Designing an antibody Fv against the biopolymer transporter ExbD

Target, ExbD from the Bacteroidota/Chlorobiota group: MESTSEMQRGVENPDIIDLITPDPTSGEVVLLIIEERPWGSDKNQLVQFDEKLNRYLAYILDGFLGRQYPQYENTPVRIQIDCVDEPTDERSLRFLEGVGMVCEQNGIGFRVRTV

Starting Fv: VH: QVQLVQSGAEVKKPGSSVKVSCKASGYNFPPFIIHWVRQAPGQGLEWIGYIALLNDVTEYNQKFKDKATITADESTNTAYMELSSLRSEDTAVYYCARFFANASYWGQGTLVTVSS VL: DIQMTQSPSTLSASVGDRVTITCSASSSVYLLHWYQQKPGKAPKLLIYTASKLQSGVPARFSGSGSGTEFTLTISSLQPDDFATYYCHQYYISLWTFGQGTKVEVK

Here is the predicted structure of the unmutated complex.
């Protein structure tokens, strides 16, 4: 990580939170993950998601979100994946089910949305 | 609750090979990057490599690239590590492990002893 | 590759002592964890993401640090705390461990 890299949003870059935005309908702050590749299209996709989600969960659970954005300190949090197609393959579905369980156990919302 | 259960201890002669298994059980999620870690007697933890059970992606520590072969059987949620051309310095406890979202899971360890 | 160096390699201490272990990384690390390991047992996670206590870990354990310098502290050493401690990080699922710090009876 010593070399400068171009900061791009997306699952392939675990170093950033792609977007942080409030959802006035639910009252949650949403940490958005952007996936522009179809589900199952890249053999590395789920490994990259594993790392990206670990970074998001760490950012929330270590309290960094609340320190960086004090207005969200007591705001419920949702992780959301915005993707280009519905996940229908068994491997992606099993992965997403596990993520949902971990989020629930930690009081974090979880949603997958096709856009 | 995820559990990682490894195969039993092995005693091997130099020049032979050994295959250690690591079965993931419990609710089966999340699937599954399984790491292998070695610990020689009296020494620290060394990362060997991983396999993603879902899509057969592997990565290796360069030190072990010619020593270890990591494979998996997705249908049984089992990872395998084969060590080839065993030497006495390969004597170690070998662990499988997983880390995800503030949770760490380790197998009980498999002692591989290489002696003539 | 990131290299992780722990200090000290061995530490002699008595029950009740404050114990401090450091972990230095060759470049910035975000996902740093601390493990305790006793002989014949697998490592046990104590602290995740530098400072958060794992469930069931006594409050005498604490972690701090960011970037390249991290510290594990045991505020008042207990008999159960004589063990070896490892820092651990990962990036794109590549794992790195420090060489370990053995805490032993003075």

The site was mostly helical. One stretch of the target offered V47, L57 and A58 among the polar D50, E51, N54 and R55, with D15 on a nearby loop. A second ran from the basic R91 and R94 into a nonpolar patch at F95, G98, M101 and V102.

At the start, heavy-chain Y27 and F29 covered much of that patch, while CDR-H3 and the light chain met the first stretch. Binder residues are labelled heavy-chain or light-chain, and numbering is sequential along each chain. All structures and changes in binding here were computed, and none was measured. Each design was built on the best one so far, called the reference.

1. Predicted affinity after light-chain L31F and Y91R stood about level with the reference. The phenylalanine lay against target R55, as the leucine had. The arginine formed a salt bridge with target D15, replacing the tyrosine's hydrogen bond to that residue and its packing on target P14. This may have been an even trade, and neither mutation was kept.

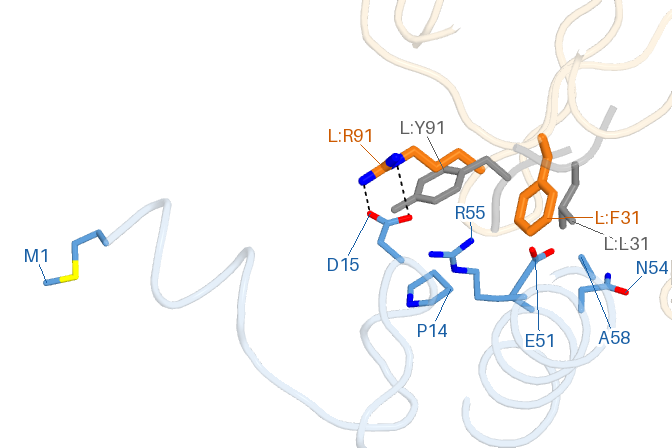
Light-chain L31F and Y91R near target P14, D15 and R55, with old side chains gray, new ones orange and target residues blue. Only one of the repeated predictions is pictured each time, with dashes for its possible hydrogen bonds; the text follows the consensus of the predictions, so the two can differ.

2. For the binder carrying light-chain Y30I, modelled association was about on par with the reference. The tyrosine had rested on target R55, which the shorter isoleucine only grazed. Heavy-chain P30 gained packing on target G98, perhaps in compensation. The reference stayed unchanged.

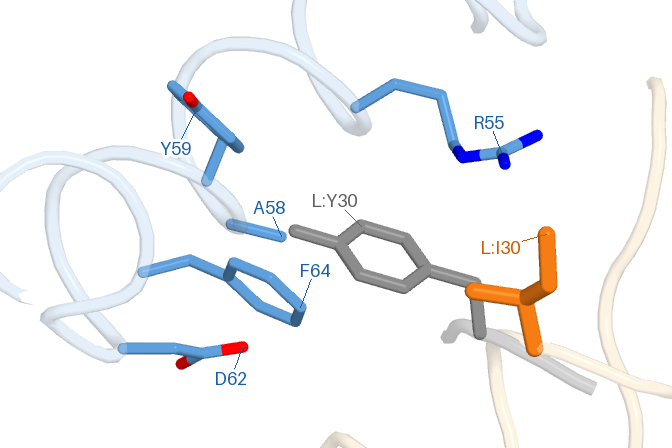
Light-chain Y30I beside target R55, A58 and Y59.

3. The mutations were heavy-chain A52T with light-chain Y90R and Y91V, and the predicted hold was looser. The threonine made fuller contact with target V47. However, light-chain Y90 had packed on target E51 and N54 and hydrogen-bonded to the latter, whereas arginine offered only a salt bridge to E51. The valine lost target P14 and D15, and the backbone hydrogen bond from light-chain I92 to target E51 also went. The CDR-L3 losses probably outweighed the gains, and all three mutations were dropped.

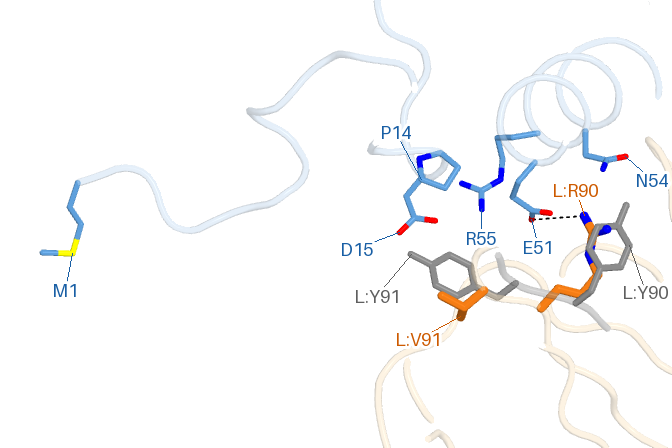
Light-chain Y90R and Y91V with target P14, D15, E51 and N54.

4. Computed affinity after heavy-chain N28W, I33W and V57D fell below that of the reference. Heavy-chain W28 made new contact with target R91 and R94, and heavy-chain W33 still met target V47 and D50, but the aspartate lost the valine's contact with target K43. The pose shifted, costing the light chain contacts with target E51 and R55. Added bulk may have displaced the Fv, though no mutation was tested alone. None was kept.

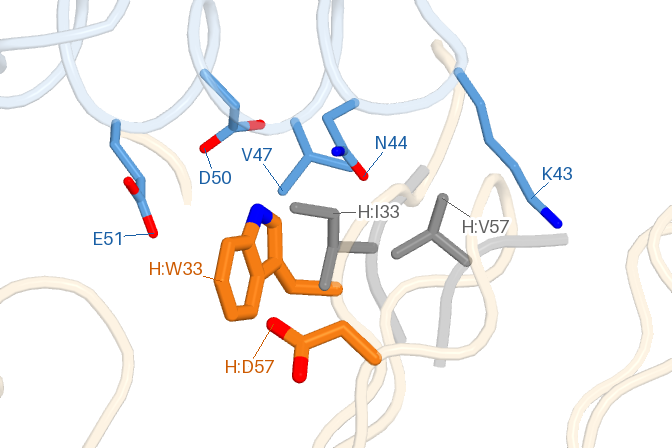
Heavy-chain I33W and V57D near target K43, V47 and D50.

5. With heavy-chain F32W, predicted association roughly matched the reference. Neither ring touched the target consistently, which may explain the indifference. Heavy-chain F29 picked up target V99 while heavy-chain A101 lost target L57, and the phenylalanine stayed.

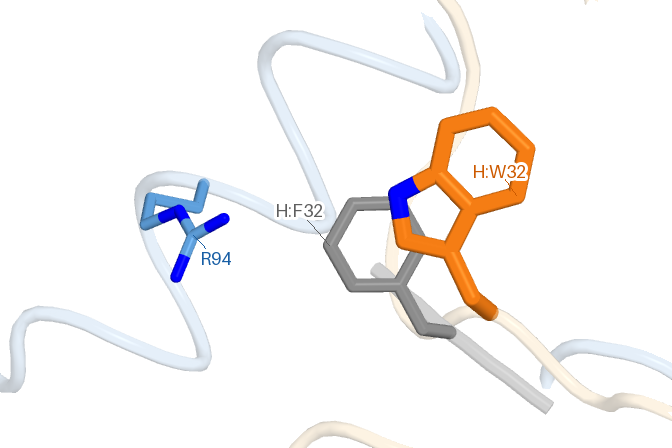
Heavy-chain F32W with target R94.

6. Heavy-chain I33E and R98K came next, and the expected hold was far looser. The isoleucine had packed on target V47 and D50, and the arginine had formed a salt bridge with that same aspartate. The variant could not be placed reliably, so its contacts are unknown. A carboxylate beside target D50 would plausibly be repelled, and lysine might not reproduce the arginine's geometry. Both were discarded.

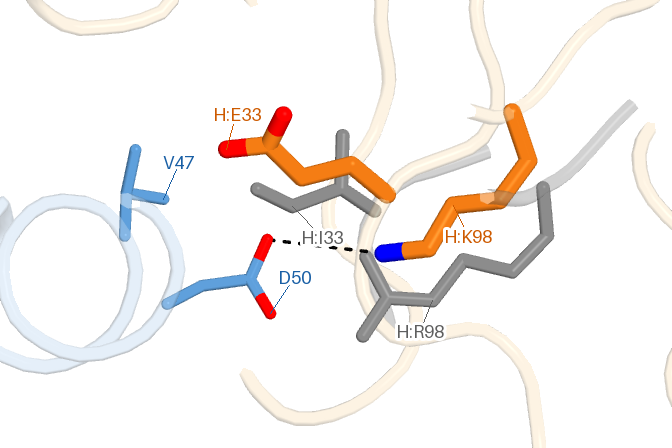
Heavy-chain I33E and R98K with target V47 and D50.

7. Predicted affinity after heavy-chain I33R and N55F stood far below that of the reference. Again, no trustworthy pose emerged. Arginine might have been too long for the isoleucine's place, despite complementing the charge of target D50. Phenylalanine could not supply the asparagine's hydrogen bond to the backbone of target K43, and it added bulk. Either could have been responsible, and neither was kept.

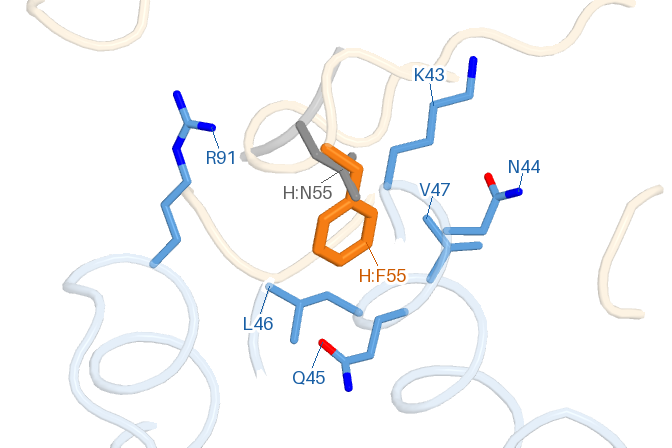
Heavy-chain N55F laid onto the earlier design's pose, near target K43, V47 and R91.

8. For the binder carrying heavy-chain N55S and light-chain I92G, modelled association was favored over the reference. The serine gave up the hydrogen bond to target K43, while the glycine preserved the backbone bond to target E51, which needs no side chain. Elsewhere, heavy-chain D56 gained a salt bridge with target R91 and light-chain Y30 reached target F64, although some packing on target E51 and L57 disappeared. Smaller residues may have let the loops settle differently. This pair defined the new reference.

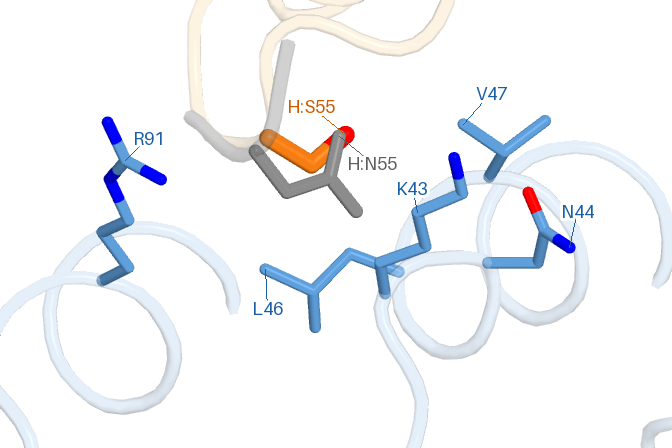
Heavy-chain N55S among target K43, V47 and R91.

9. The changes were heavy-chain A101T and light-chain Y91F, and the computed hold loosened. The threonine kept the backbone hydrogen bond to target N54, added another bond to it, and packed on target L57 and A58. The phenylalanine, lacking a hydroxyl, lost the hydrogen bond and packing at target D15. That loss or crowding around the threonine could have been the cost. Both were dropped.

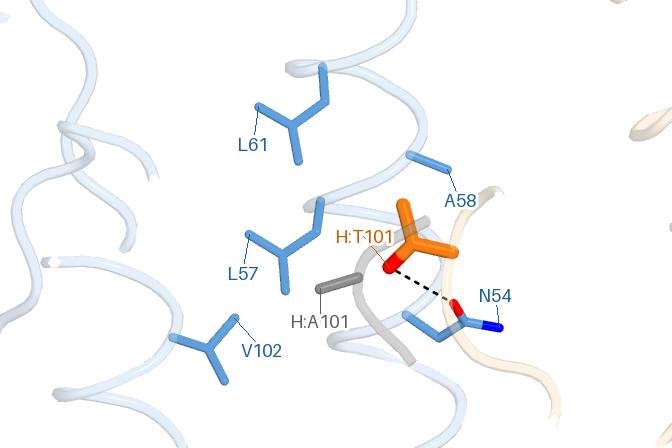
Heavy-chain A101T beside target N54, L57 and A58.

10. Expected affinity after heavy-chain A101I and N102L dropped far below that of the reference. The isoleucine packed on target L57 and V102, but the backbone hydrogen bond to target N54 passed to the leucine, which lay on target L57 where the asparagine had met target A58. The salt bridge from heavy-chain D56 to target R91 vanished too. The greasier pair seemed to reseat CDR-H3 at a cost to other contacts, and it was not kept.

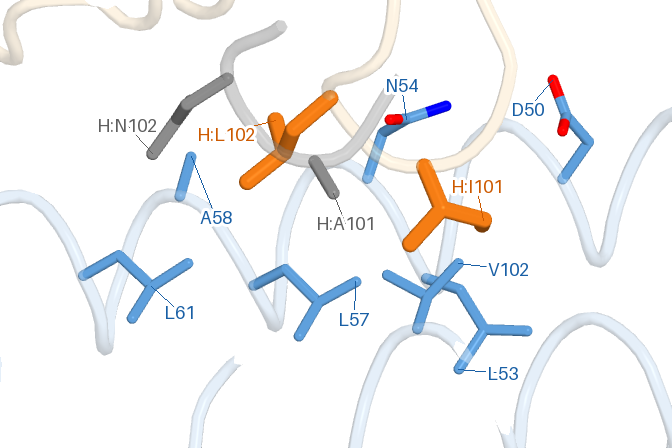
Heavy-chain A101I and N102L with target N54, L57, A58 and V102.

11. With heavy-chain L54I and light-chain L31G and Y91R, predicted association was disfavored relative to the reference. Heavy-chain L54 had made a backbone hydrogen bond to target R91 and packed on target R94 and F95, but the β-branched isoleucine only brushed them. The glycine lost target R55, and the arginine lost target D15. Contact thinned at all three positions, and the reference stood.

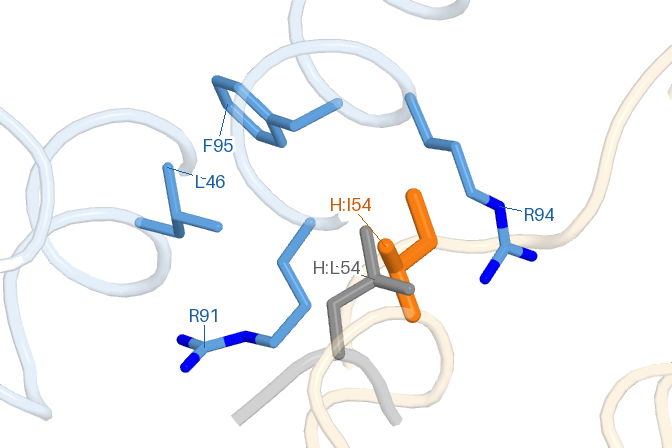
Heavy-chain L54I near target R91, R94 and F95.

12. Predicted affinity after light-chain Y91R alone rose above that of the reference. The contacts did not readily explain it: the arginine merely skimmed target D15 and E51, giving up the tyrosine's hydrogen bond. Heavy-chain A101 regained target L57, while light-chain L31 lost its packing on target R55. General attraction to the acidic residues is one possibility. The mutation was carried forward, and it suggested that the trouble in design 11 lay with one or both of the other mutations.

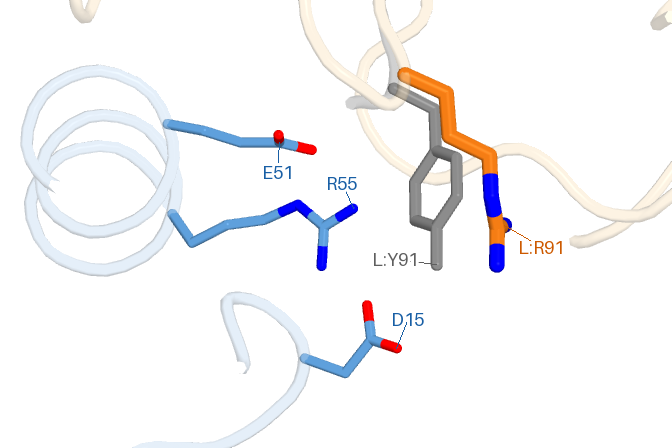
Light-chain Y91R with target D15, E51 and R55.

13. The mutations were light-chain L31I, R91Y and W95T, and the modelled hold was tighter. The isoleucine packed on target N54 and A58, which the leucine had hardly reached, and the restored tyrosine recovered its hydrogen bond to target D15. Light-chain position 95 made no lasting contact before or after. Heavy-chain F29 and P30 gained packing, while heavy-chain F100 lost some. A better fit at light-chain 31 is plausible but was not isolated. All three entered the reference.

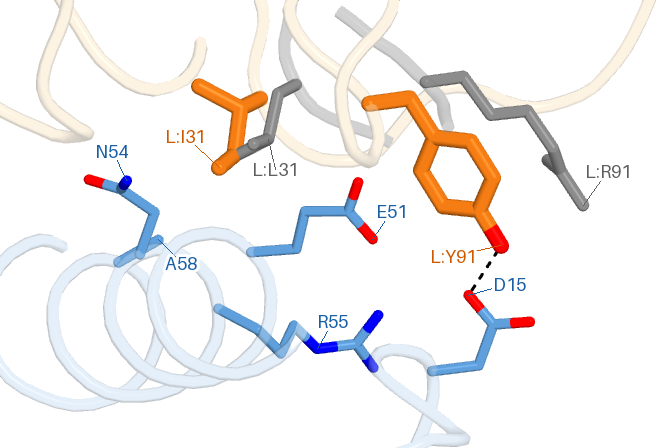
Light-chain L31I and R91Y near target D15, N54 and A58.

14. For the binder carrying light-chain Y30M, computed association was less favorable than for the reference. The tyrosine had covered target R55 and A58, whereas methionine kept only the former. Light-chain S93 also lost its backbone hydrogen bond to target E51. The broad ring probably suited this surface better, although isoleucine had been tolerated in the starting background. The tyrosine stayed.

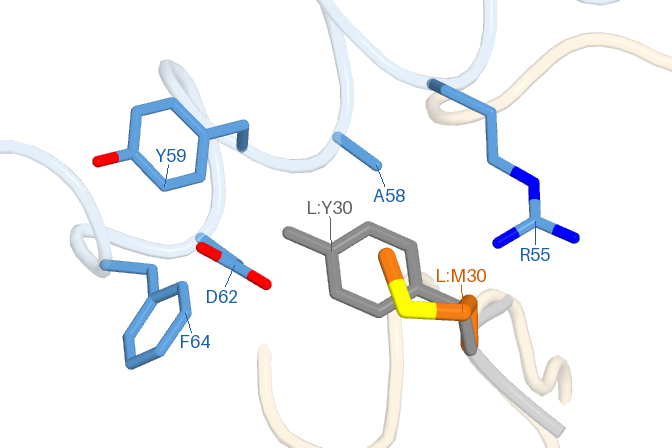
Light-chain Y30M beside target R55, A58 and Y59.

15. Predicted affinity after light-chain I31K stood far below that of the reference, and no dependable pose was found. The isoleucine had sat against target N54 and A58. Lysine would put a long, charged chain there, next to target R55, so repulsion and the cost of burying a charge are likely explanations. It was discarded.

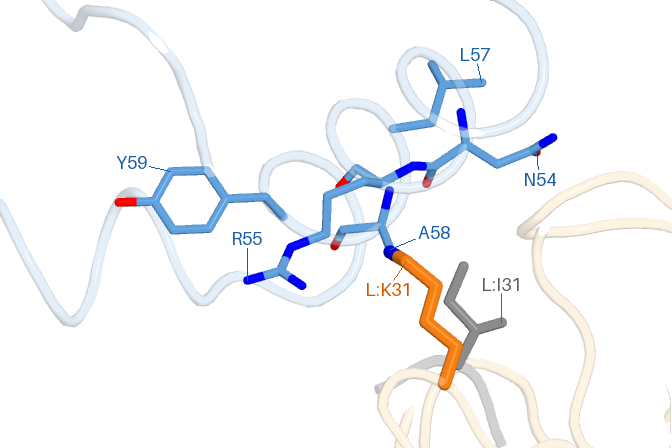
Light-chain I31K laid onto the earlier design's pose, near target N54, R55 and A58.

Design 13 was the best overall, with a confidently modelled interface and predicted binding far better than the start. Its net mutations were heavy-chain N55S and light-chain L31I, I92G and W95T.

Final Fv: VH: QVQLVQSGAEVKKPGSSVKVSCKASGYNFPPFIIHWVRQAPGQGLEWIGYIALLSDVTEYNQKFKDKATITADESTNTAYMELSSLRSEDTAVYYCARFFANASYWGQGTLVTVSS VL: DIQMTQSPSTLSASVGDRVTITCSASSSVYILHWYQQKPGKAPKLLIYTASKLQSGVPARFSGSGSGTEFTLTISSLQPDDFATYYCHQYYGSLTTFGQGTKVEVK

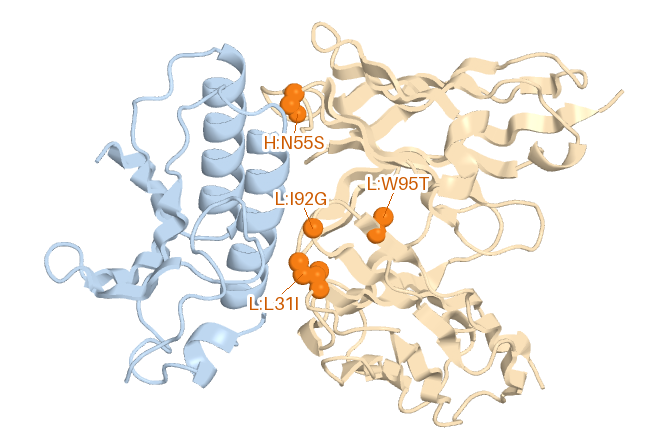
The whole final complex, with the target pale blue, the binder pale orange and side chains that differ from the start as orange spheres.

Around target R91 to V102, the predictions favored nonpolar packing from heavy-chain F29, P30, L54 and F100, with acidic heavy-chain D56 and E74 pairing with the arginines. Around target N54 and A58, they favored compact residues, heavy-chain A101 with its backbone hydrogen bond and light-chain I31, flanked by the ring of light-chain Y30. Target D50, D15 and E51 took hydrogen bonds from hydroxyl-bearing light-chain Y90, Y91 and S93, respectively, although arginine also served at light-chain 91. Small residues at heavy-chain 55 and light-chain 92 were favored as a pair.

The clearest things to avoid were lysine at light-chain 31 and, less severely, methionine at light-chain 30. The predictions also went against bulk or charge at heavy-chain 33, larger residues at heavy-chain 101, and valine or phenylalanine at light-chain 91, but those were seen only alongside other mutations.